# Minibinder substitutions against a Cyclobacterium hemerythrin-like protein

The target is a hemerythrin-like domain-containing protein from Cyclobacterium.

Target sequence: MGKPLRRHPAFVPVSRDHHFGLLLVWKVRQGREKSIVPERLLNYVKYFFSNHMEPHISLEESVIFTYMAKNDLLRKEVESQHRNIQKAYKELSKFKEDELLTKLDEFCHMVEAHIRFEERKLFQYMQVELLNKELEELEGKVAAVHKPVTEDWEDKFWVK

Starting binder sequence: SLLDSVSPKTLEEMGELVGDYANIEIQDLLLKKPGATDEEIKAEIKKYTNEIVNQLFGKKPGKEDDLTKALMEKFTKYFVKEILAEL

The predicted pose of the binder on its target:
């Protein structure tokens, strides 16, 4: 079980994004453990989602997933996960205090499960199924549009 | 020890984050430099481990407190051993 994942260069940039997504989940959970006011956690989630998660989802669907058939079951599954995450994100603002904490926890579980699905199942599948020429073309397309995660956020509540 | 101030659950979660990050970066290194030496790989593991530990604690390179340094040493030693054993 502990074999390192082999990652084709076409997927490396988005796998790096996924690391920061797992870090988001960890930071929110640290805030919960430290009893940080839930609004501060939500503010960071909003920042991260609009600056990083939305562009990441957009790149995957507009570039990467187009290399899979529209009726591919894994493509349908991962796109459904994106819609559920986006819906859950939009609904977070409706909640306050303890209800918001519960919804943030649910959101974090969805994000974590989704990232693990892409890394352990979807990208592994695509690396086997795509031709080497398709993977090289995909690498160039991803590199042309991908922007690495950078963070300009002052309220480091997870350190406190 | 300083590490006793961090719960076992938190240490496990940190280890997973550090491990995922280091593995991705080492795989990328080996694809670009298939002849990378063990010493080059160790240096890259240390670099990426330090980056994520600093992010976890909100520290800058060169500004780490003693707990952050202890975590860096623990995770670097662990992942050097684990990653090289899998190669």
């Amino acid at each position: 079980m502990g074999k390192p994942l082999r990652r084709h260069p076409a997927f490396v940039p988005v796998s790096r994004d996924h690391h920061f997504g797992l870090l988001l989940v960890w930071k929110v959970r640290q805030g919960r453990e430290k009893s940080i006011v839930p609004e501060r956690l939500l503010n960071y989630v909003k920042y991260f989602f609009s600056n990083h998660m939305e562009p990441h989802i957009s790149l995957e669907e507009s570039v990467i997933f187009t290399y899979m058939a529209k009726n591919d079951l894994l493509r349908k599954e991962v796109e459904s996960q994106h819609r559920n995450i986006q819906k859950a994100y939009k609904e977070l603002s409706k909640f306050k205090e303890d209800e918001l904490l519960t919804k943030l926890d649910e959101f974090c579980h969805m994000v974590e499960a989704h990232i693990r699905f892409e890394e352990r199942k979807l990208f592994q599948y695509m690396q086997v199924e795509l031709l080497n020429k398709e993977l090289e073309e995909l690498e160039g397309k991803v590199a042309a549009v991908h922007k690495p995660v950078t963070e300009d956020w002052e309220d480091k509540f997870w350190v406190k | 020890s300083l590490l006793d101030s961090v719960s076992p659950k938190t240490l496990e979660e940190m280890g997973e984050l550090v491990g995922d990050y280091a593995n991705i970066e080492i795989q990328d290194l080996l694809l670009k430099k298939p002849g990378a030496t063990d010493e080059e790989i160790k240096a890259e593991i240390k670099k990426y481990t330090n980056e994520i530990v600093n992010q976890l604690f909100g520290k800058k390179p060169g500004k780490e407190d003693d707990l952050t340094k202890a975590l860096m040493e623990k995770f670097t030693k662990y992942f050097v051993k684990e990653i090289l054993a899998e190669l």

All structures and changes in binding described here are computed predictions, and none has been checked by experiment.

## Around the target's N-terminal loop and Ser15

Step 1 changes binder Phe57 to Lys and Glu86 to Arg. Phe57, on helix 2, grazes target Val159, while Glu86, on helix 3, rests against target Pro4. The variant is predicted to bind more weakly than the starting design, which remains the baseline. It cannot be placed reliably on the target. Both substitutions add positive charge near loops carrying basic residues, so repulsion is possible, but their effects cannot be separated.

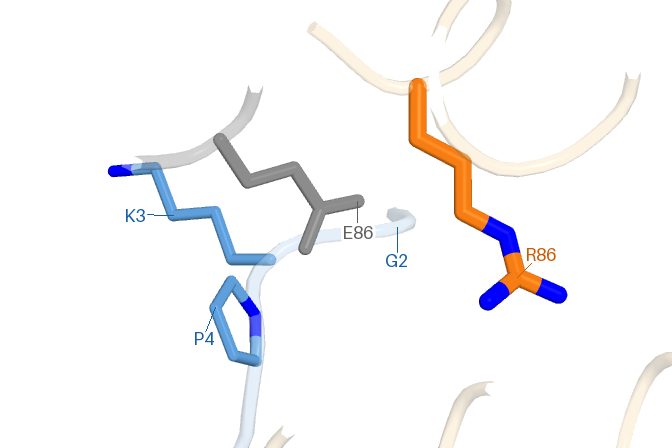
Glu86 to Arg, overlaid on the earlier design's pose near target Gly2, Lys3 and Pro4, with the old side chain gray, the new one orange and target residues blue. Here and below, any dashes link polar atoms that lie close in one sampled model; some don't hold up in repeat predictions, and the text doesn't count them.

Step 2 changes Gln27 to Tyr and Gln55 to Trp. Gln27, on binder helix 1, hydrogen bonds to the backbone of target Leu5 and Arg7. Gln55, on helix 2, touches target Phe20 and makes a backbone hydrogen bond with Trp158. Under this pair, predicted affinity goes down. The binding geometry is uncertain, though one or both rings may be too bulky to replace a flexible amide.

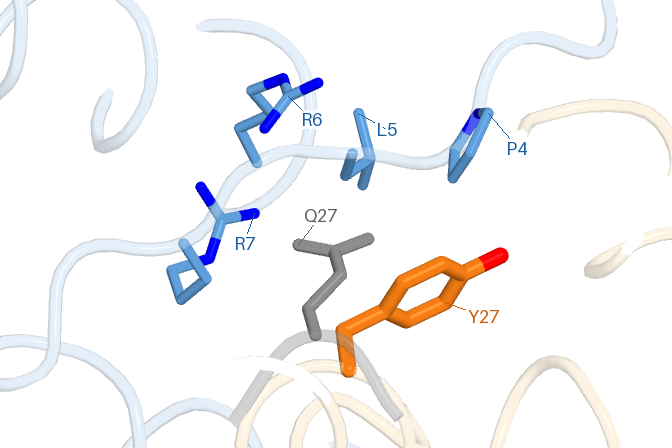
Gln27 to Tyr, overlaid on the earlier design's pose beside target Leu5, Arg6 and Arg7.

Step 3 changes Ile24 to Trp and Glu25 to Gln on helix 1. Ile24 lies against target Ser15, and Glu25 forms a salt bridge with target Arg16. The computed outcome is a loss of binding. No dependable arrangement emerges, but crowding by the indole and removal of the charge are both plausible causes.

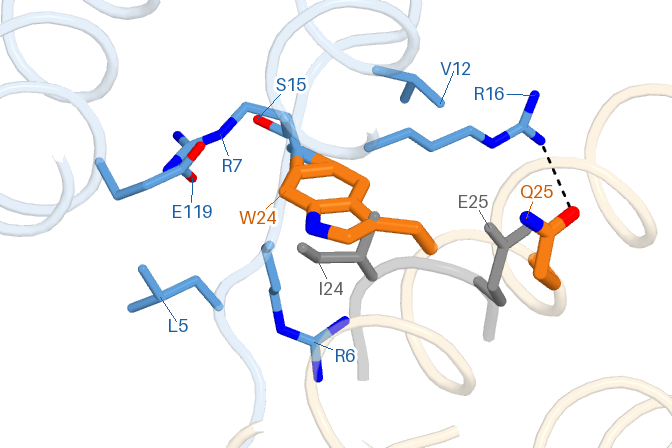
Ile24 to Trp and Glu25 to Gln, with target Arg7, Ser15 and Arg16.

Step 4 changes Gln27 to Arg and Ile52 to Leu. Besides its hydrogen bonds to the loop, Gln27 touches target Arg6, while Ile52, on helix 2, contacts target His19 and Leu23. This variant is expected to bind more weakly than the baseline. Its contacts are unresolved. The new arginine might repel target Arg6 and Arg7, although leucine's different branching could also matter.

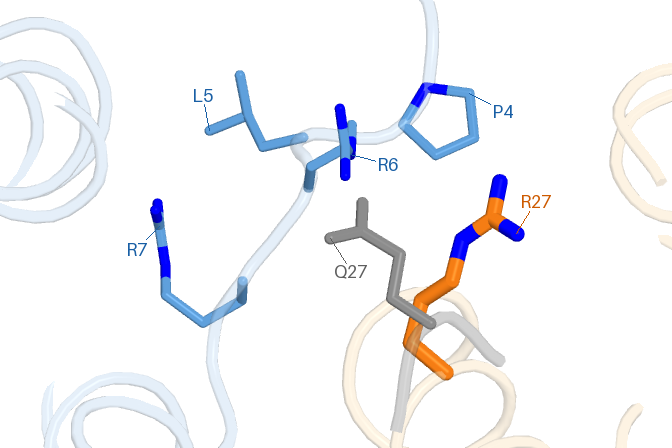
Gln27 to Arg beside target Leu5, Arg6 and Arg7.

## Along the target helix, from Val12 to Trp26

Step 5 changes Tyr21 to Arg on helix 1, where the ring sits against target His19. Under this substitution, modelled affinity rises sharply, and Arg21 enters the baseline. The arginine also lies against His19, while binder Gln55 loses its contact with target Phe20. These contacts do not explain the gain.

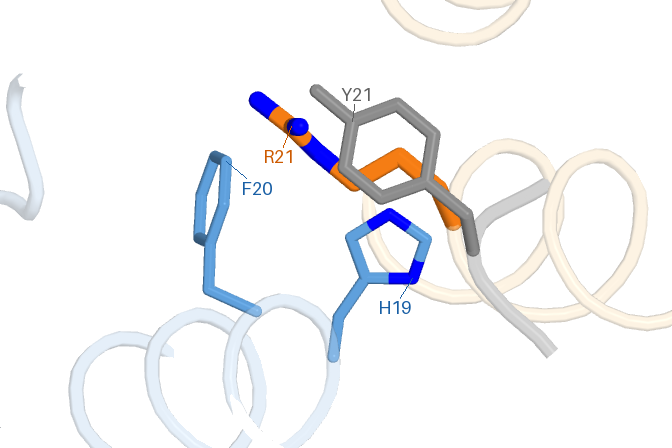
Tyr21 to Arg, with target His19 and Phe20.

Step 6 changes Asp28 to Asn. This helix 1 aspartate touches target Val12 and forms a salt bridge with Arg16. The predicted outcome is a large loss of binding, and the variant has no trustworthy placement. Since asparagine is nearly the same size but neutral, the negative charge facing Arg16 is probably what matters.

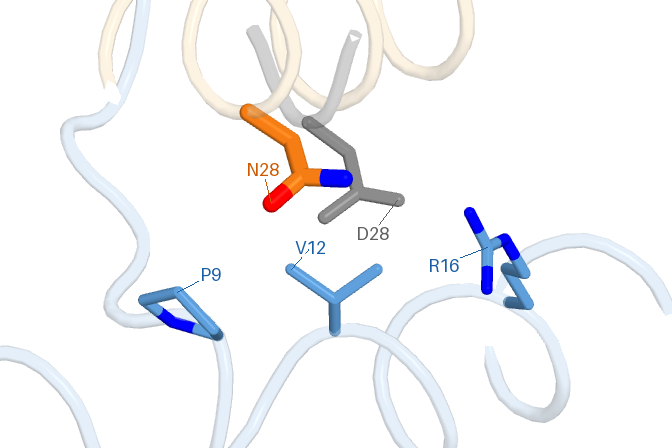
Asp28 to Asn near target Pro9, Val12 and Arg16.

Step 7 changes Leu17 to Ala on helix 1. The leucine nestles against target Leu22, Leu23 and Trp26. The variant is expected to bind far more weakly than the baseline. Its position on the target is uncertain, but a methyl group is likely too short to cover this hydrophobic patch.

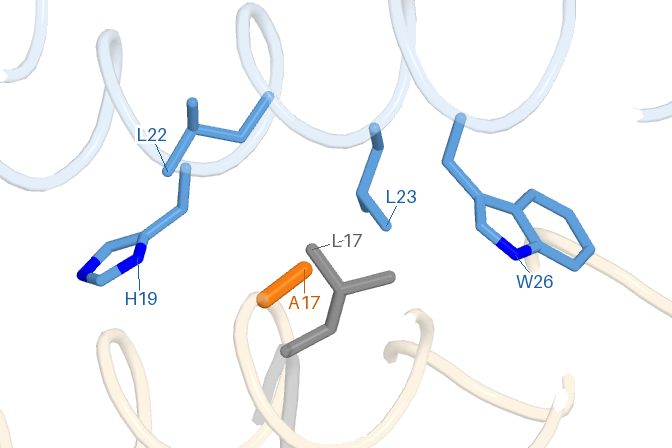
Leu17 to Ala, with target Leu22, Leu23 and Trp26.

Step 8 changes Glu25 to Tyr and Leu56 to Met. Glu25 pairs with target Arg16, and Leu56, on helix 2, contacts target Leu23 and Trp26. Under these substitutions, computed affinity falls steeply, and no new contacts can be assigned. Loss of the salt bridge would fit step 3 as well, but neither step isolates Glu25, and the more flexible methionine may contribute.

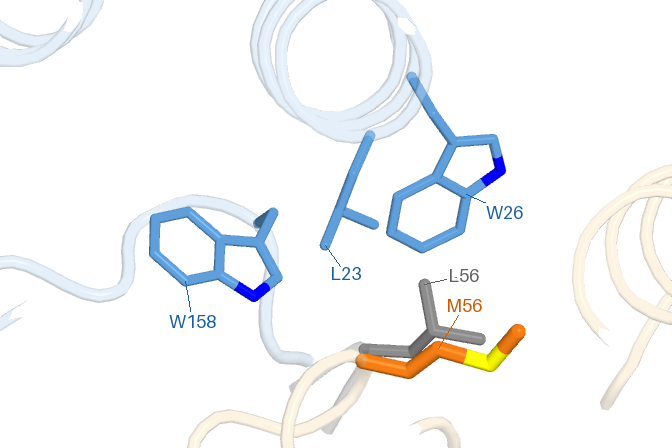
Leu56 to Met, overlaid on the earlier design's pose by target Leu23, Trp26 and Trp158.

Step 9 changes Ile24 to Tyr, replacing the compact side chain against target Ser15. The expected outcome is a large loss of binding. The complex is not modelled reliably, though the result suggests little room for a large ring, as does Trp in step 3.

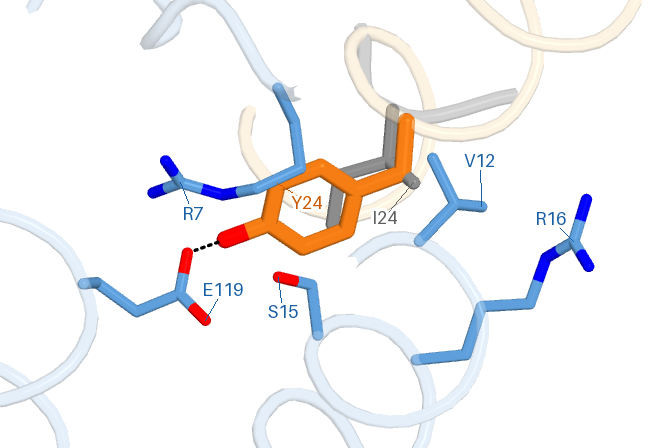
Ile24 to Tyr among target Arg7, Ser15, Arg16 and Glu119.

Step 10 changes Asp20 to Phe on helix 1. Asp20 pairs with target Arg116 in the starting design, but in the current baseline it only brushes target His19 and Leu22. The variant is predicted to bind much more strongly, and Phe20 joins Arg21 in the baseline. The ring settles against target His18, His19, Leu22 and Glu119. It probably buries surface that the short, charged aspartate covers poorly, and it also removes an acid from the neighbourhood of Glu119.

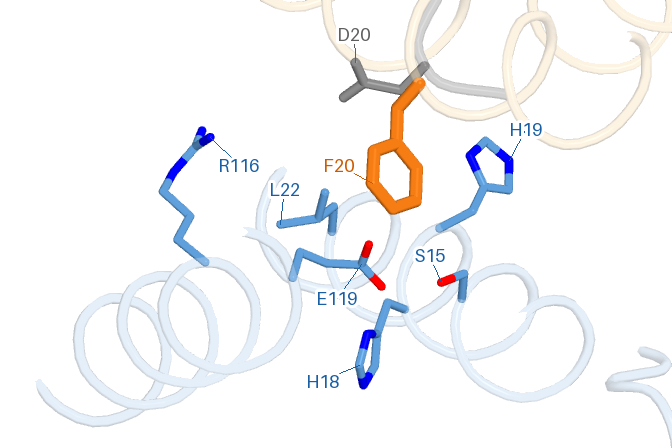
Asp20 to Phe, with target His18, His19, Leu22 and Glu119.

Step 11 changes Ile24 to Tyr with Phe20 now present. The isoleucine still contacts target Ser15. Under this substitution, predicted affinity drops sharply. The tyrosine reaches target Leu5, Arg7, Ser15 and Glu119 and hydrogen bonds to Arg7 and Glu119, while binder Leu56 gains contact with target Leu23. The added contacts do not account for the loss. Fitting the ring may strain the interface, or burying its hydroxyl may cost more than the hydrogen bonds return.

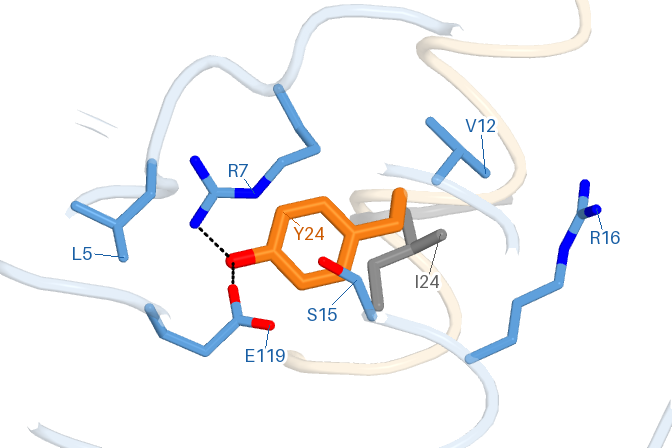
Ile24 to Tyr, with target Leu5, Arg7, Ser15 and Glu119.

## The interface rim and target His19

Step 12 changes Gln27 to Asp and Leu31 to Tyr on helix 1. Gln27 bonds to the backbone of target Leu5 and Arg7, and Leu31 rests on target Pro9. The computed outcome is a gain in binding, and both substitutions are carried forward. Asp27 keeps the backbone bond to Arg7 and adds salt bridges with target Arg6 and Arg7, while Tyr31 stays on Pro9. Binder Ile24 gains contact with target Arg7 and Arg16, whereas binder Asn23, Glu25 and Gln55 lose some packing. Matching the loop's positive charge may help, as may laying a ring against proline, but neither substitution is tested alone.

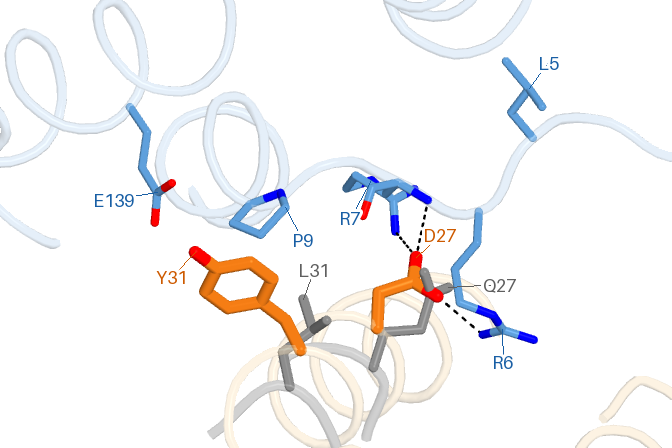
Gln27 to Asp and Leu31 to Tyr beside target Arg6, Arg7 and Pro9.

Step 13 changes Glu16 to Asp, shortening a helix 1 side chain that just reaches target Arg116. The variant is predicted to bind on par with the baseline, which keeps Glu16. Asp16 makes no persistent contact with the target, suggesting that the original touch contributes little.

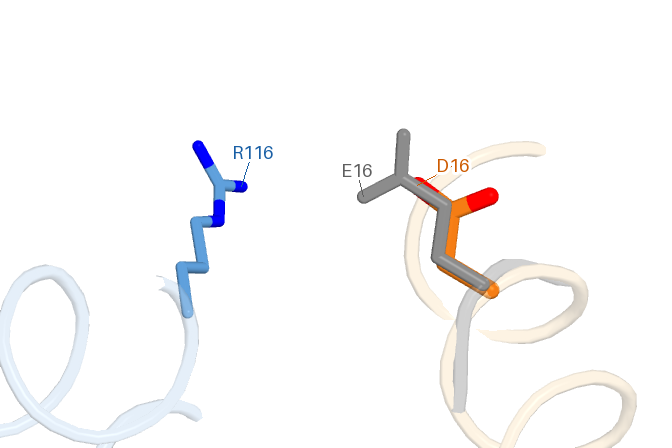
Glu16 to Asp near target Arg116.

Step 14 changes Ile52 to Val and Phe57 to Arg on helix 2. Ile52 lies against target His19, and Phe57 skims target Val159. Under this pair, modelled affinity goes up, and both enter the baseline. The new residues keep those same contacts. Elsewhere, binder Glu13 and Met14 come against target Trp26, with Glu13 also forming a hydrogen bond to it. A small shift in how the helices sit may explain the gain, though it cannot be assigned to either substitution.

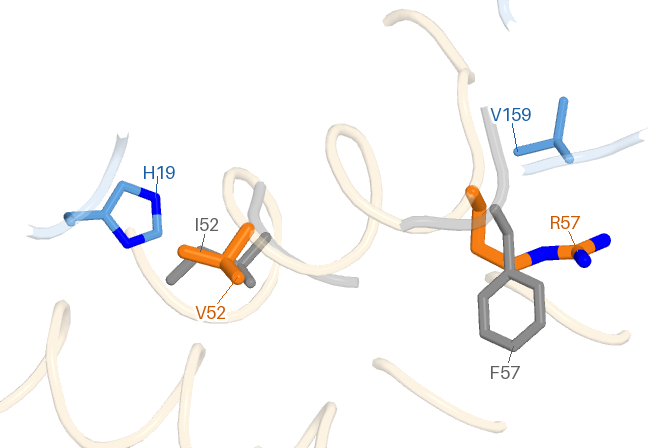
Ile52 to Val and Phe57 to Arg, with target His19 and Val159.

Step 15 changes Arg21 to Pro. The arginine touches target His19 and sits close to the like charge of target Arg16. The predicted outcome is a loss of binding. Proline still touches His19, but neighbouring contacts shift: binder Phe20 trades target Leu22 for Ser15, binder Ile24 trades target Arg16 for Val12, and binder Asp27 loses packing against target Arg7. Proline lacks a backbone amide hydrogen and probably distorts helix 1, outweighing any relief from repulsion.

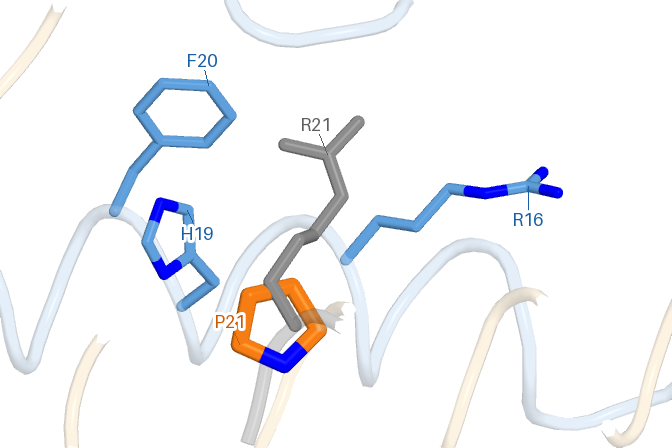
Arg21 to Pro near target Arg16, His19 and Phe20.

Step 16 changes Asp27 to Asn and Leu30 to Tyr on helix 1. Asp27 forms salt bridges with target Arg6 and Arg7, and Leu30 leans on Arg6. The variant is expected to bind about as well as the baseline and is not carried forward. Asn27 loses the salt bridges but keeps its packing and backbone hydrogen bond with Arg7. Tyr30 finds no lasting partner, and binder Ile24 loses contact with Arg7. Unless Tyr30 compensates in some unseen way, a short hydrogen bonding side chain may matter more than charge at position 27.

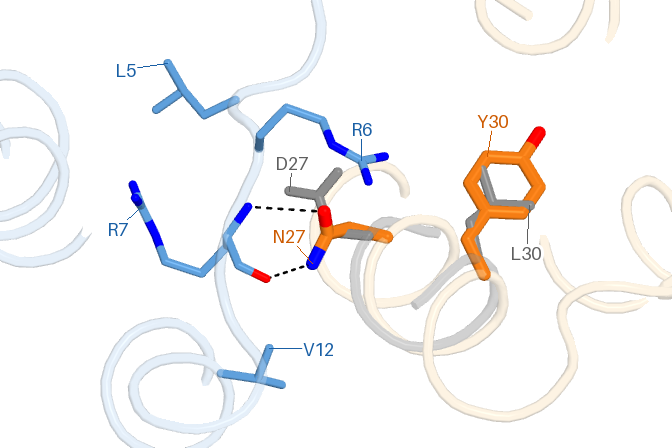
Asp27 to Asn and Leu30 to Tyr, with target Leu5, Arg6, Arg7 and Val12.

## The whole interface

The best design overall comes from step 14. It carries Asp20 to Phe, Tyr21 to Arg, Gln27 to Asp, Leu31 to Tyr, Ile52 to Val and Phe57 to Arg. Its interface is modelled with confidence, and its predicted binding is far stronger than that of the start.

Final binder sequence: SLLDSVSPKTLEEMGELVGFRANIEIDDLLYKKPGATDEEIKAEIKKYTNEVVNQLRGKKPGKEDDLTKALMEKFTKYFVKEILAEL

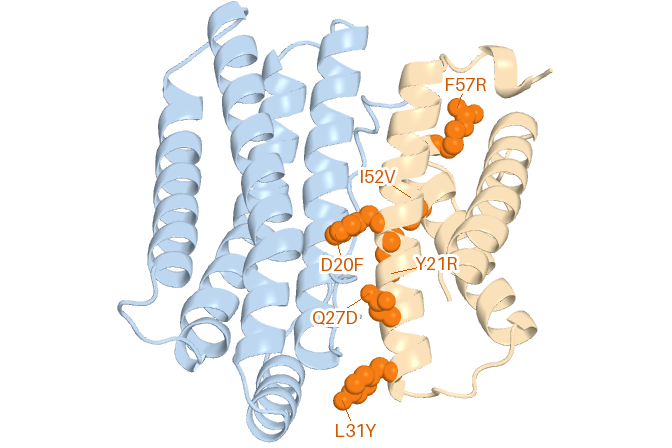
The final complex, with the target pale blue, the binder pale orange and side chains that differ from the start as orange spheres.

The predictions favor an interface carried mainly by binder helix 1. It needs a sizeable hydrophobic side chain at position 17 against target Leu22, Leu23 and Trp26, Phe at 20 beside target His18, His19 and Leu22, and an acid at 28 facing target Arg16. Arg is preferred to Tyr or Pro at 21, although its advantage over Tyr is unexplained, and compact Ile suits position 24.

Paired substitutions give less direct support for an acid at binder position 25, Asp or Asn at 27 against the target's loop backbone, and Tyr at 31 against target His8 and Pro9. On helix 2, the predictions favor Val52 and Arg57 together, with Gln55 and Leu56 retained near target Leu23, Trp26 and Trp158. They argue against large rings at binder position 24, trimming Leu17, neutralizing Asp28 and placing proline in the middle of helix 1, and more tentatively against bulky or positive side chains at 27.